The starting design is a nanobody that meets its target, an SH3 domain-containing protein from Hyphomicrobiales, mainly through CDR2 and CDR3. All structures and binding outcomes here are computed rather than measured.

Target sequence: MRRSVAVLFGLGLGLAATGPARAGCDVRAWSKDRDPAGLNVRAAPGTGAAVVARLPPPRREGEETIAVEVHVVGSRDGWLEIDRAEFSGYDLPAKTVFGGRGWVSGRLIDVSVQDERVRAKPTTAAEVLDAPRERPLGGREILRLDRVLACEGRWFEIEGRFTDDAGAEARATRGWVTGLCGNQVTTCP

Starting nanobody, numbered sequentially along the chain: EVQLVESGGGLVQAGGSLRLSCAASGFTYKIIIMTWYRQAPGKEREWVAAISRSLSPKYADSVKGRFTISRDNSKNTVYLQMNSLKPEDTAVYYCNVNVQHELLEKYNYWGQGTQVTVSS

Computed backbone of the complex, before any changes:
């Protein structure tokens, strides 16, 4: 009787274990590129990489100016990988304008940050490094993003500034933020 | 200086009603969208309702048919009429305004919140 077959099936199941997970993300954001030629989508990170598409420039829609919204799925070296871009506004149904894959500069991407606590790591358990201060005359500081450095899950690593409402009294900040709303009109659930 | 002042919160029995107000003042830029959010203790802040400058309302599924958002552009004031209140509506309710500063710069301003407590 051959009973060695059962041992081989057990070893096969052990080899199905996955290797280390790759970092990735699922974040919607929008272009803040004001170039009338549109936002370049590149084959790889870096300004030297070939342009594979241009996303439409901003346009007027009623009383607002809207920019293309992008779906960010990865990051490398301060560049963001996108797999889709759309135009949509408050009352404007979404229209796909890019369905491929490519890289955009993290300097040209913005998002509404609904939780402005800036953390050391992309997890809600991480230390809060920075947050908006209450101002003595009322109101609170506004987080302004200068650059998106990386993404993970539903988090962006950012460089930015806390300012007053006029953009004055800037103080630099860097770290991970979440509560990201890529809907330019802030209707995210 | 800019200000958002919420009012109208309080304690109410289940099935009751409350009307929240948020008056926006000091803004030199156009307020595009006015929104209500809420946050219950130990939970993430959640979107409740929004209204555009053209008075087009939107609602979260959990409040459709019970809550009505409205806006007075002459006063830069947004309202939330909350009917048929349930204990799960208990939260701090926050006013949010989306303002378009220059070209593509869009920022959100938050109020300090008003407590709504619905007792069973």
């Amino acid at each position: 009787m051959r009973r060695s077959v059962a041992v081989l099936f057990g070893l096969g199941l052990g080899l199905a274990a996955t290797g280390p997970a790759r970092a990735g993300c699922d974040v919607r954001a929008w272009s803040k590129d004001r170039d009338p030629a549109g936002l370049n989508v590149r084959a790889a990170p870096g300004t030297g990489a070939a342009v594979v598409a241009r996303l439409p420039p901003p346009r007027r829609e009623g009383e607002e100016t809207i920019a293309v919204e992008v779906h960010v799925v990865g990051s490398r070296d301060g560049w963001l990988e996108i797999d889709r871009a759309e135009f949509s506004g408050y009352d404007l149904p979404a229209k796909t304008v890019f369905g491929g894959r490519g890289w955009v500069s993290g300097r040209l991407i913005d998002v509404s940050v609904q939780d402005e606590r800036v953390r050391a790591k992309p997890t809600t358990a991480a230390e809060v490094l920075d947050a908006p201060r209450e101002r003595p005359l009322g109101g609170r500081e506004i987080l302004r993003l200068d650059r998106v450095l990386a993404c993970e899950g539903r988090w962006f690593e950012i460089e930015g500034r806390f300012t007053d409402d006029a953009g004055a009294e800037a103080r630099a900040t860097r770290g991970w933020v979440t509560g990201l709303c890529g809907n330019q009109v802030t209707t995210c659930p | 200086e800019v200000q958002l002042v919420e009012s109208g919160g309080g304690l109410v029995q289940a099935g009751g009603s409350l009307r929240l107000s948020c008056a926006a003042s000091g803004f030199t830029y156009k307020i595009i969208i006015m929104t209500w959010y809420r946050q219950a203790p130990g939970k993430e802040r959640e979107w409740v309702a929004a209204i555009s400058r053209s008075l087009s309302p939107k609602y979260a599924d959990s409040v459709k048919g019970r809550f009505t958002i409205s806006r007075d552009n002459s006063k830069n004031t947004v309202y939330l009429q909350m009917n048929s209140l349930k204990p799960e509506d208990t939260a701090v309710y926050y006013c949010n305004v989306n303002v378009q500063h220059e070209l593509l710069e869009k920022y959100n301003y938050w109020g300090q919140g008003t407590q709504v407590t619905v007792s069973s």

CDR2 gathers around the target's Y90, while CDR3 reaches the target's R34, T65, I142 and T186. Each variant is built on and compared with the incumbent, the leading design at that point. Mutations are always in the binder.

## I51L and Y107V

The binder's I51 grazes the target's Y90, and Y107 in CDR3 rests against the target's I142 and R144. What follows from I51L with Y107V?

A large predicted loss follows, with no reliable binding pose. Valine may be too short to cover the ring's patch, although I51L could also contribute.

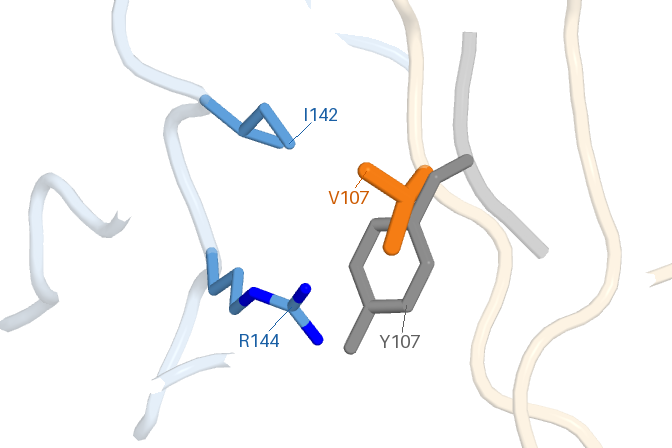
Y107V beside the target's I142 and R144, with the old side chain gray, the new one orange and target residues blue. The close-ups each come from a single predicted structure, whose polar contacts are dashed; a bond that most other predictions lack is treated as absent in the text.

## I33K and Y107D

In CDR1, I33 leans on the target's Y90. How does the design respond to I33K plus Y107D, at the target's I142 and R144?

Predicted binding is much weaker, and the pose is uncertain. Both mutations put charge into largely nonpolar contacts, so either could be responsible.

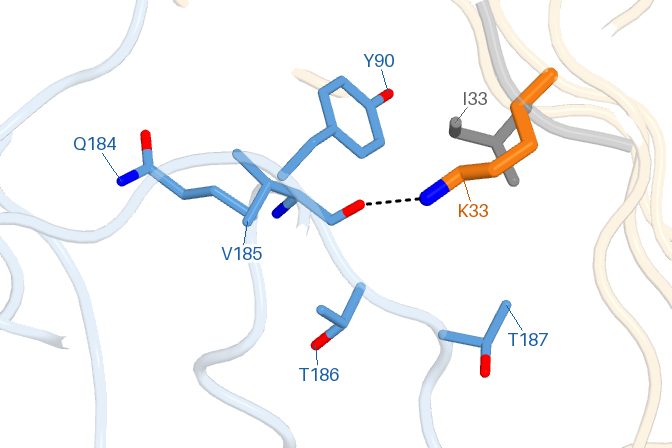
I33K with the target's Y90 and Q184 to T187.

## K58M

K58 in CDR2 lies against the target's Y90 and hydrogen-bonds to its backbone. What does K58M, similar in length but uncharged, do?

Predicted affinity decreases, leaving no dependable pose. Methionine cannot donate that hydrogen bond, which probably matters here.

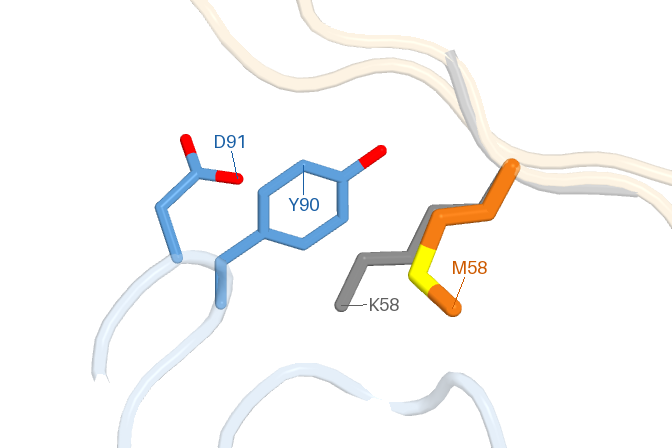
K58M, laid onto the earlier design's pose, near the target's Y90 and D91.

## S52F

The small S52 in CDR2 also touches the target's Y90. How does S52F, offering one ring to another, fare?

It is a far poorer predicted binder, with no trustworthy placement. Rings can stack, but a rigid, bulky one may not fit here.

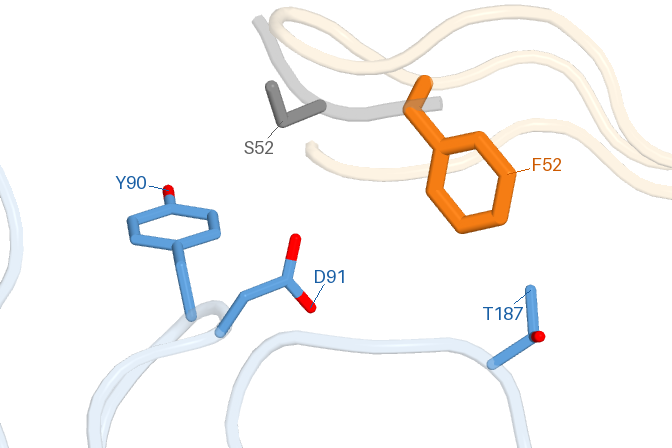
S52F with the target's Y90, D91 and T187.

## R53S and P57V

In CDR2, R53 forms a salt bridge with the target's E63, and P57 brushes the target's Y90. What comes of R53S with P57V?

Predicted affinity falls sharply, and the pose is unresolved. Serine gives up the charge, but the cause may instead be loop shape, since the variant also removes a proline's restraint.

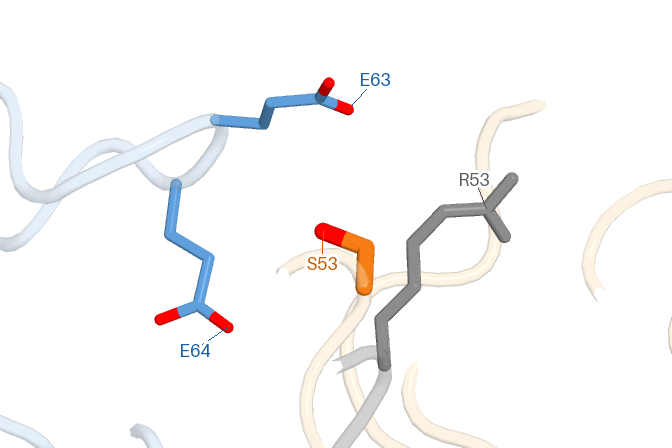
R53S near the target's E63 and E64.

## K30H

K30 in CDR1 makes another salt bridge with the target's E63. What is the effect of the shorter, mostly neutral histidine in K30H?

Predicted binding is about the same, and the starting design remains the incumbent. H30 makes no lasting contact, suggesting that this bridge contributes little.

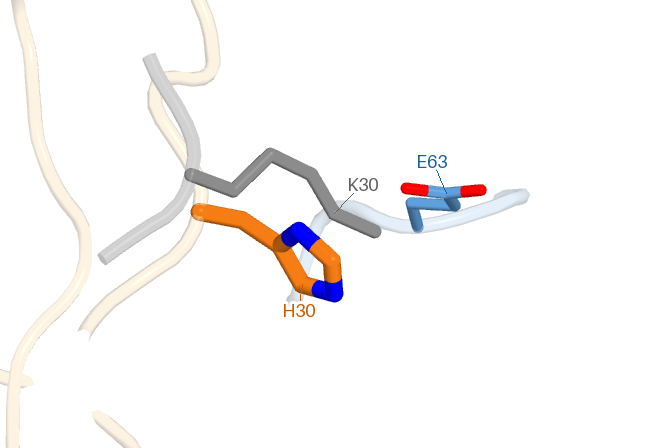
K30H beside the target's E63.

## N96S and L103D

In CDR3, N96 only skims the target's T186, and L103 rests on the target's R34. What happens with N96S and L103D?

The pair brings a predicted gain and becomes the incumbent. D103 forms a salt bridge with R34, while S96 settles against the target's T187. The binder's T35 now hydrogen-bonds to T187, and its Y37 shifts its bond from the T186 backbone to that of T187, though Y107 loses touch with the target's R144. Charge pairing and a closer fit could both help.

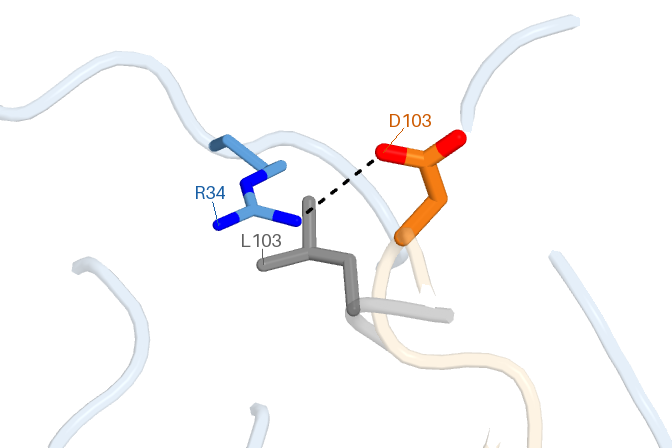
L103D and the target's R34, with the old binder laid onto the new pose.

## S52D and Y107K

S52 touches the target's Y90, and Y107 the target's I142. Where do the charges of S52D and Y107K lead?

They lead to a large predicted loss and no credible pose. Lysine may be repelled by the target's nearby R144, or aspartate may sit poorly against Y90.

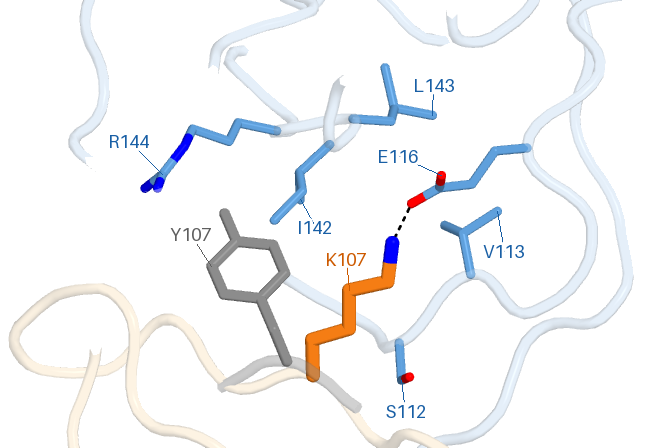
Y107K among target residues including E116, I142 and R144.

## K106R and Y107F

K106 in CDR3 contacts the target's W30, pairs with E64 and hydrogen-bonds to the T65 and Q184 backbones. Its neighbour Y107 meets the target's I142. How do K106R and Y107F compare?

Predicted binding is stronger, and both mutations are carried forward. R106 keeps lysine's contacts except the T65 bond, while F107 covers both I142 and R144. Retaining the charge and the ring while adjusting their shapes may improve the fit, but neither mutation is tested alone.

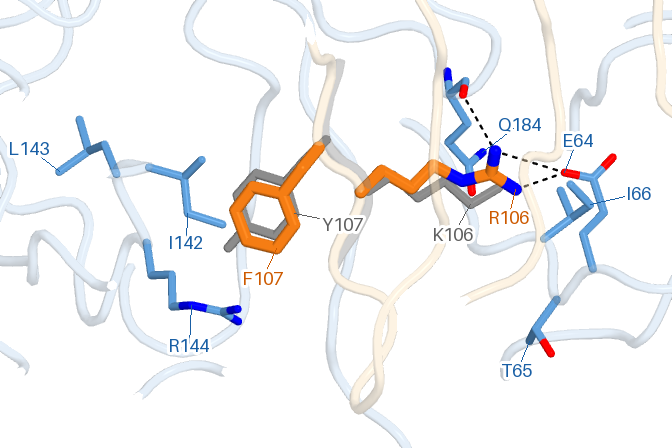
K106R and Y107F with target residues including E64, T65, I142, R144 and Q184.

## I32F and S52R

I32 in CDR1 touches the target's E64, and S52 the target's Y90. What results from enlarging both through I32F and S52R?

Predicted affinity hardly moves, so the incumbent stays. F32 spans the target's E63 and E64. R52 still meets Y90, pairs with E64 and bonds to the target's E61 backbone, but the binder's S56 loses its bond to the target's D91. Size alone evidently does not rule out a residue at 52, perhaps because arginine can bend toward polar partners.

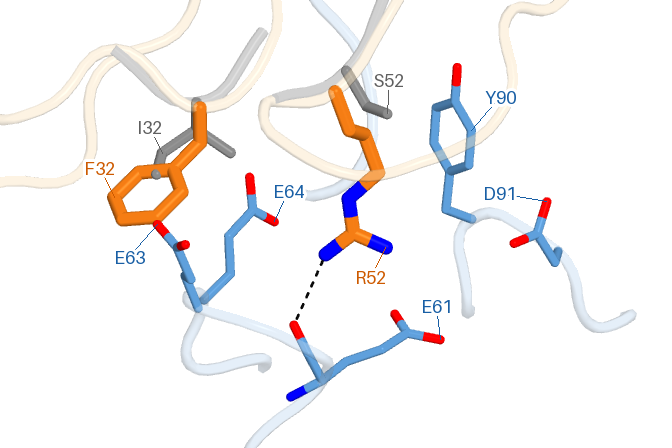
I32F and S52R with the target's E61, E63, E64, Y90 and D91.

## P57F

P57 makes only glancing contact with the target's Y90. What does P57F change?

The variant is a poorer predicted binder. F57 finds no steady partner, and despite some new CDR3 contacts, the binder's A50 and S56 lose their backbone bonds to Y90. S56 also releases the target's D91. Position 57 seems to act through the shape of CDR2.

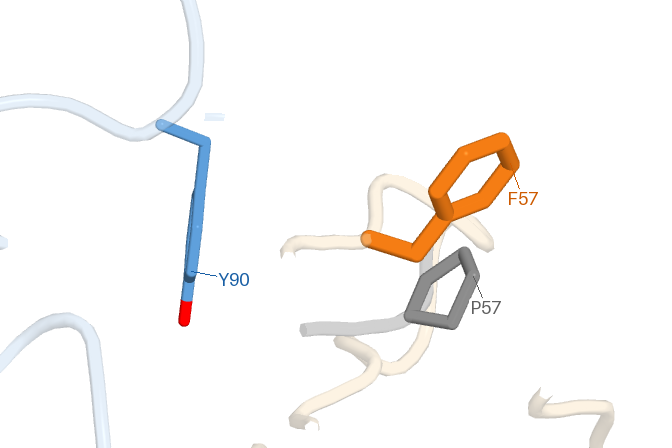
P57F near the target's Y90.

## S52L and L104Y

L104 in CDR3 nestles among the target's K32, R34, P58 and T65, with a backbone bond to W30. How does L104Y combine with S52L, beside the target's Y90?

Predicted affinity decreases steeply. L52 touches Y90 and the target's E64, but Y104 loses K32 and the W30 bond, and the binder's K30 parts from the target's E63. Tyrosine may overfill leucine's niche, though S52L could share the blame.

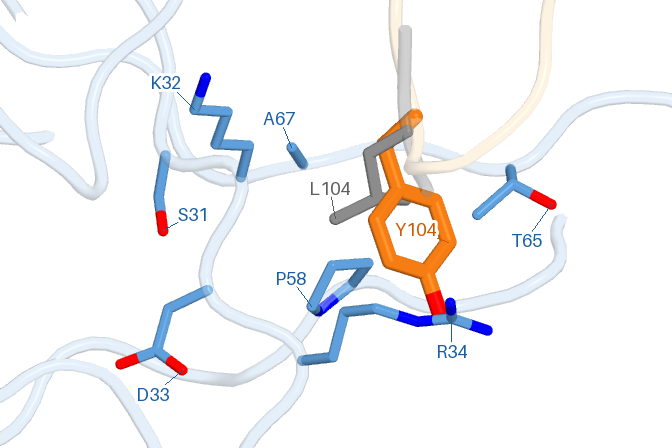
L104Y among target residues including K32, R34, P58 and T65.

## R53P and P57R

R53 pairs with the target's E63, and P57 lies at the edge of the target's Y90. What if they trade identities, as R53P and P57R?

Predicted binding is essentially unchanged, and neither mutation is kept. P53 touches E63 without a salt bridge, and R57 just grazes Y90. Neither original residue is therefore indispensable. The new proline might restrain the loop instead, or added CDR3 hydrogen bonds might compensate.

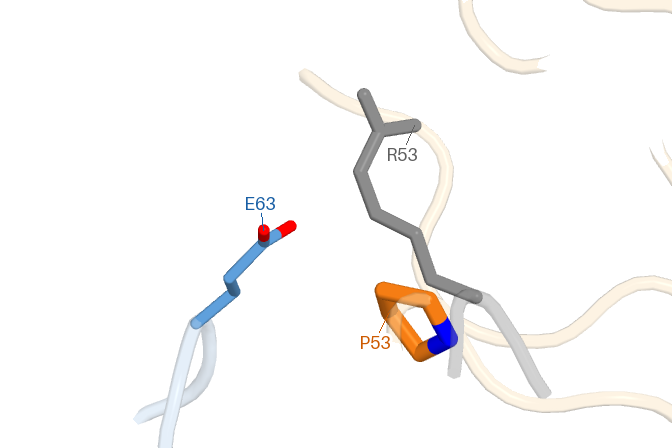
R53P beside the target's E63.

## K30R and K58R

K30 pairs with the target's E63, and K58 bonds to the backbone of the target's Y90. How do K30R and K58R perform?

There is no clear predicted gain or loss, and the incumbent holds. Both arginines reproduce the lysine contacts. Together with K58M, this suggests that 58 needs a positively charged hydrogen-bond donor.

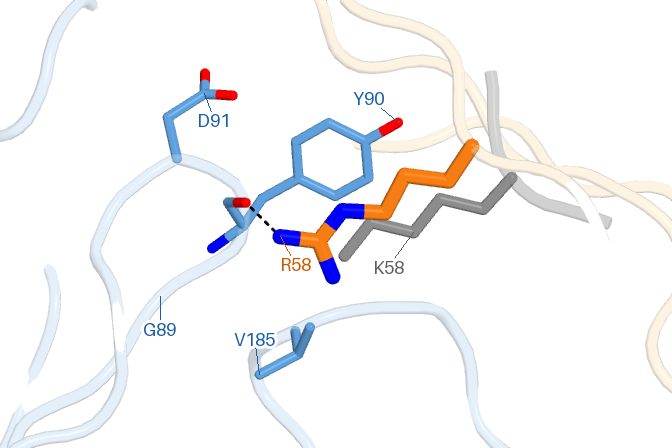
K58R with the target's G89, Y90, D91 and V185.

## N98L

N98 in CDR3 hydrogen-bonds to the target's T186. What happens when N98L puts a nonpolar side chain there?

Predicted affinity increases, making this variant the incumbent. L98 lies against the target's V185 and T186. The binder's Y37 gains contact with the target's T187 and its N108 with C188, while its Q100 loses some contact with T65. Burying nonpolar surface probably outweighs a hydrogen bond that water could also supply.

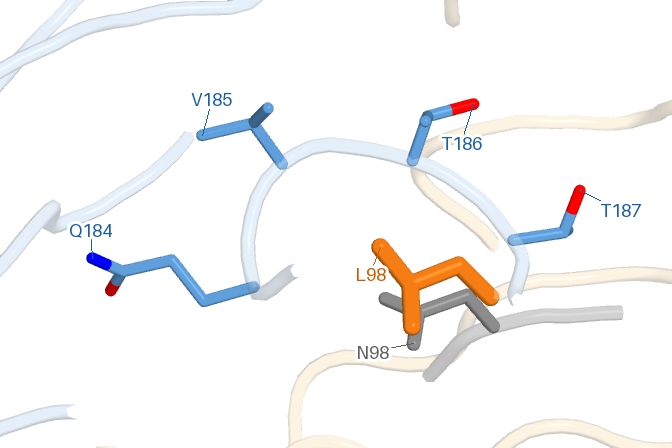
N98L with the target's Q184 to T187.

## E105I

E105 in CDR3 forms a salt bridge with the target's R144. How does the nonpolar replacement E105I fare?

Predicted binding is far weaker. I105 merely brushes the target's D110, and the binder's R53 loses close contact with the target's E63. The R144 bridge appears important, and isoleucine offers little in return.

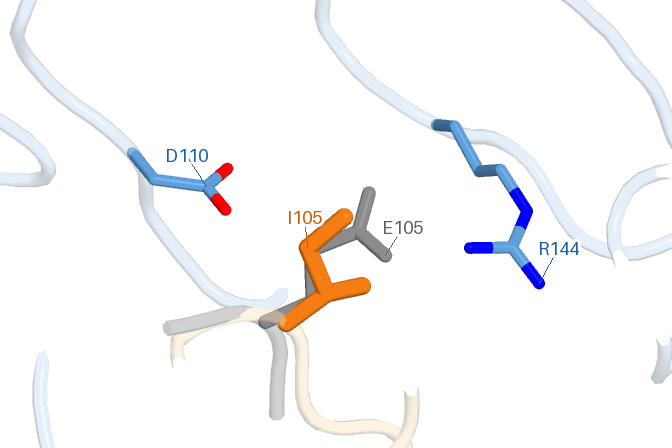
E105I with the target's D110 and R144.

## I33M and F107Y

I33 lies between the target's Y90 and T186, and F107 covers the target's I142 and R144. What do I33M and F107Y bring?

Predicted affinity stays level, so the incumbent is retained. Both new side chains keep the same partners, although the binder's A50 and Q100 lose bonds to the target's Y90 and T65. These positions seem to accept chemically similar replacements.

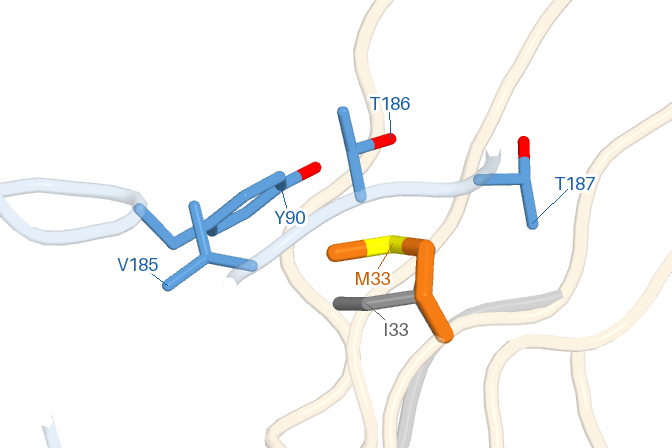
I33M with the target's Y90 and V185 to T187.

## What this target wants

The best design carries N96S, N98L, L103D, K106R and Y107F, all in CDR3. It is a much better predicted binder than the start, with a moderately confident modelled interface.

Final sequence: EVQLVESGGGLVQAGGSLRLSCAASGFTYKIIIMTWYRQAPGKEREWVAAISRSLSPKYADSVKGRFTISRDNSKNTVYLQMNSLKPEDTAVYYCSVLVQHEDLERFNYWGQGTQVTVSS

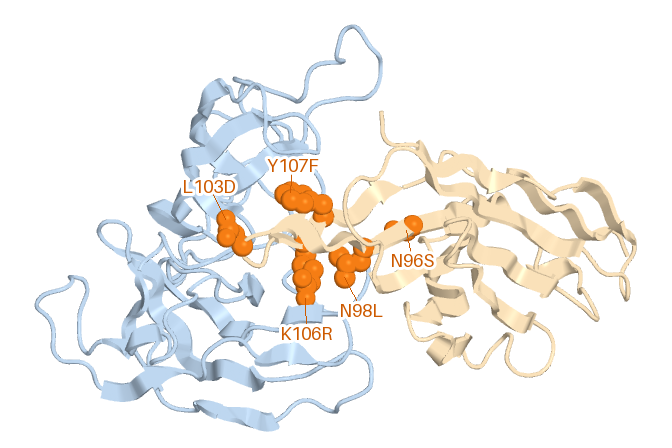
The final complex, with the target pale blue, the binder pale orange and side chains that differ from the start as orange spheres.

The predictions favor a CDR3 that matches each patch it meets. That means leucine at 98 against the target's V185 and T186, glutamate at 105 for R144, and an aromatic ring at 107 over I142 and R144. With less certainty, because the mutations came in pairs, they favor serine at 96 by T187, aspartate at 103 for R34, leucine at 104 and arginine at 106 by W30 and Q184.

Around the target's Y90, they favor a nonpolar residue at 33, serine at 52, lysine or arginine at 58, and intact CDR2 backbone bonds. The salt bridges to the target's E63 look individually dispensable.

The predictions argue against phenylalanine at 52 or 57 and against nonpolar replacements at 58 or 105. Valine or a charge at 107, lysine at 33, aspartate or leucine at 52 and tyrosine at 104 are also suspect, though each is seen only alongside another mutation.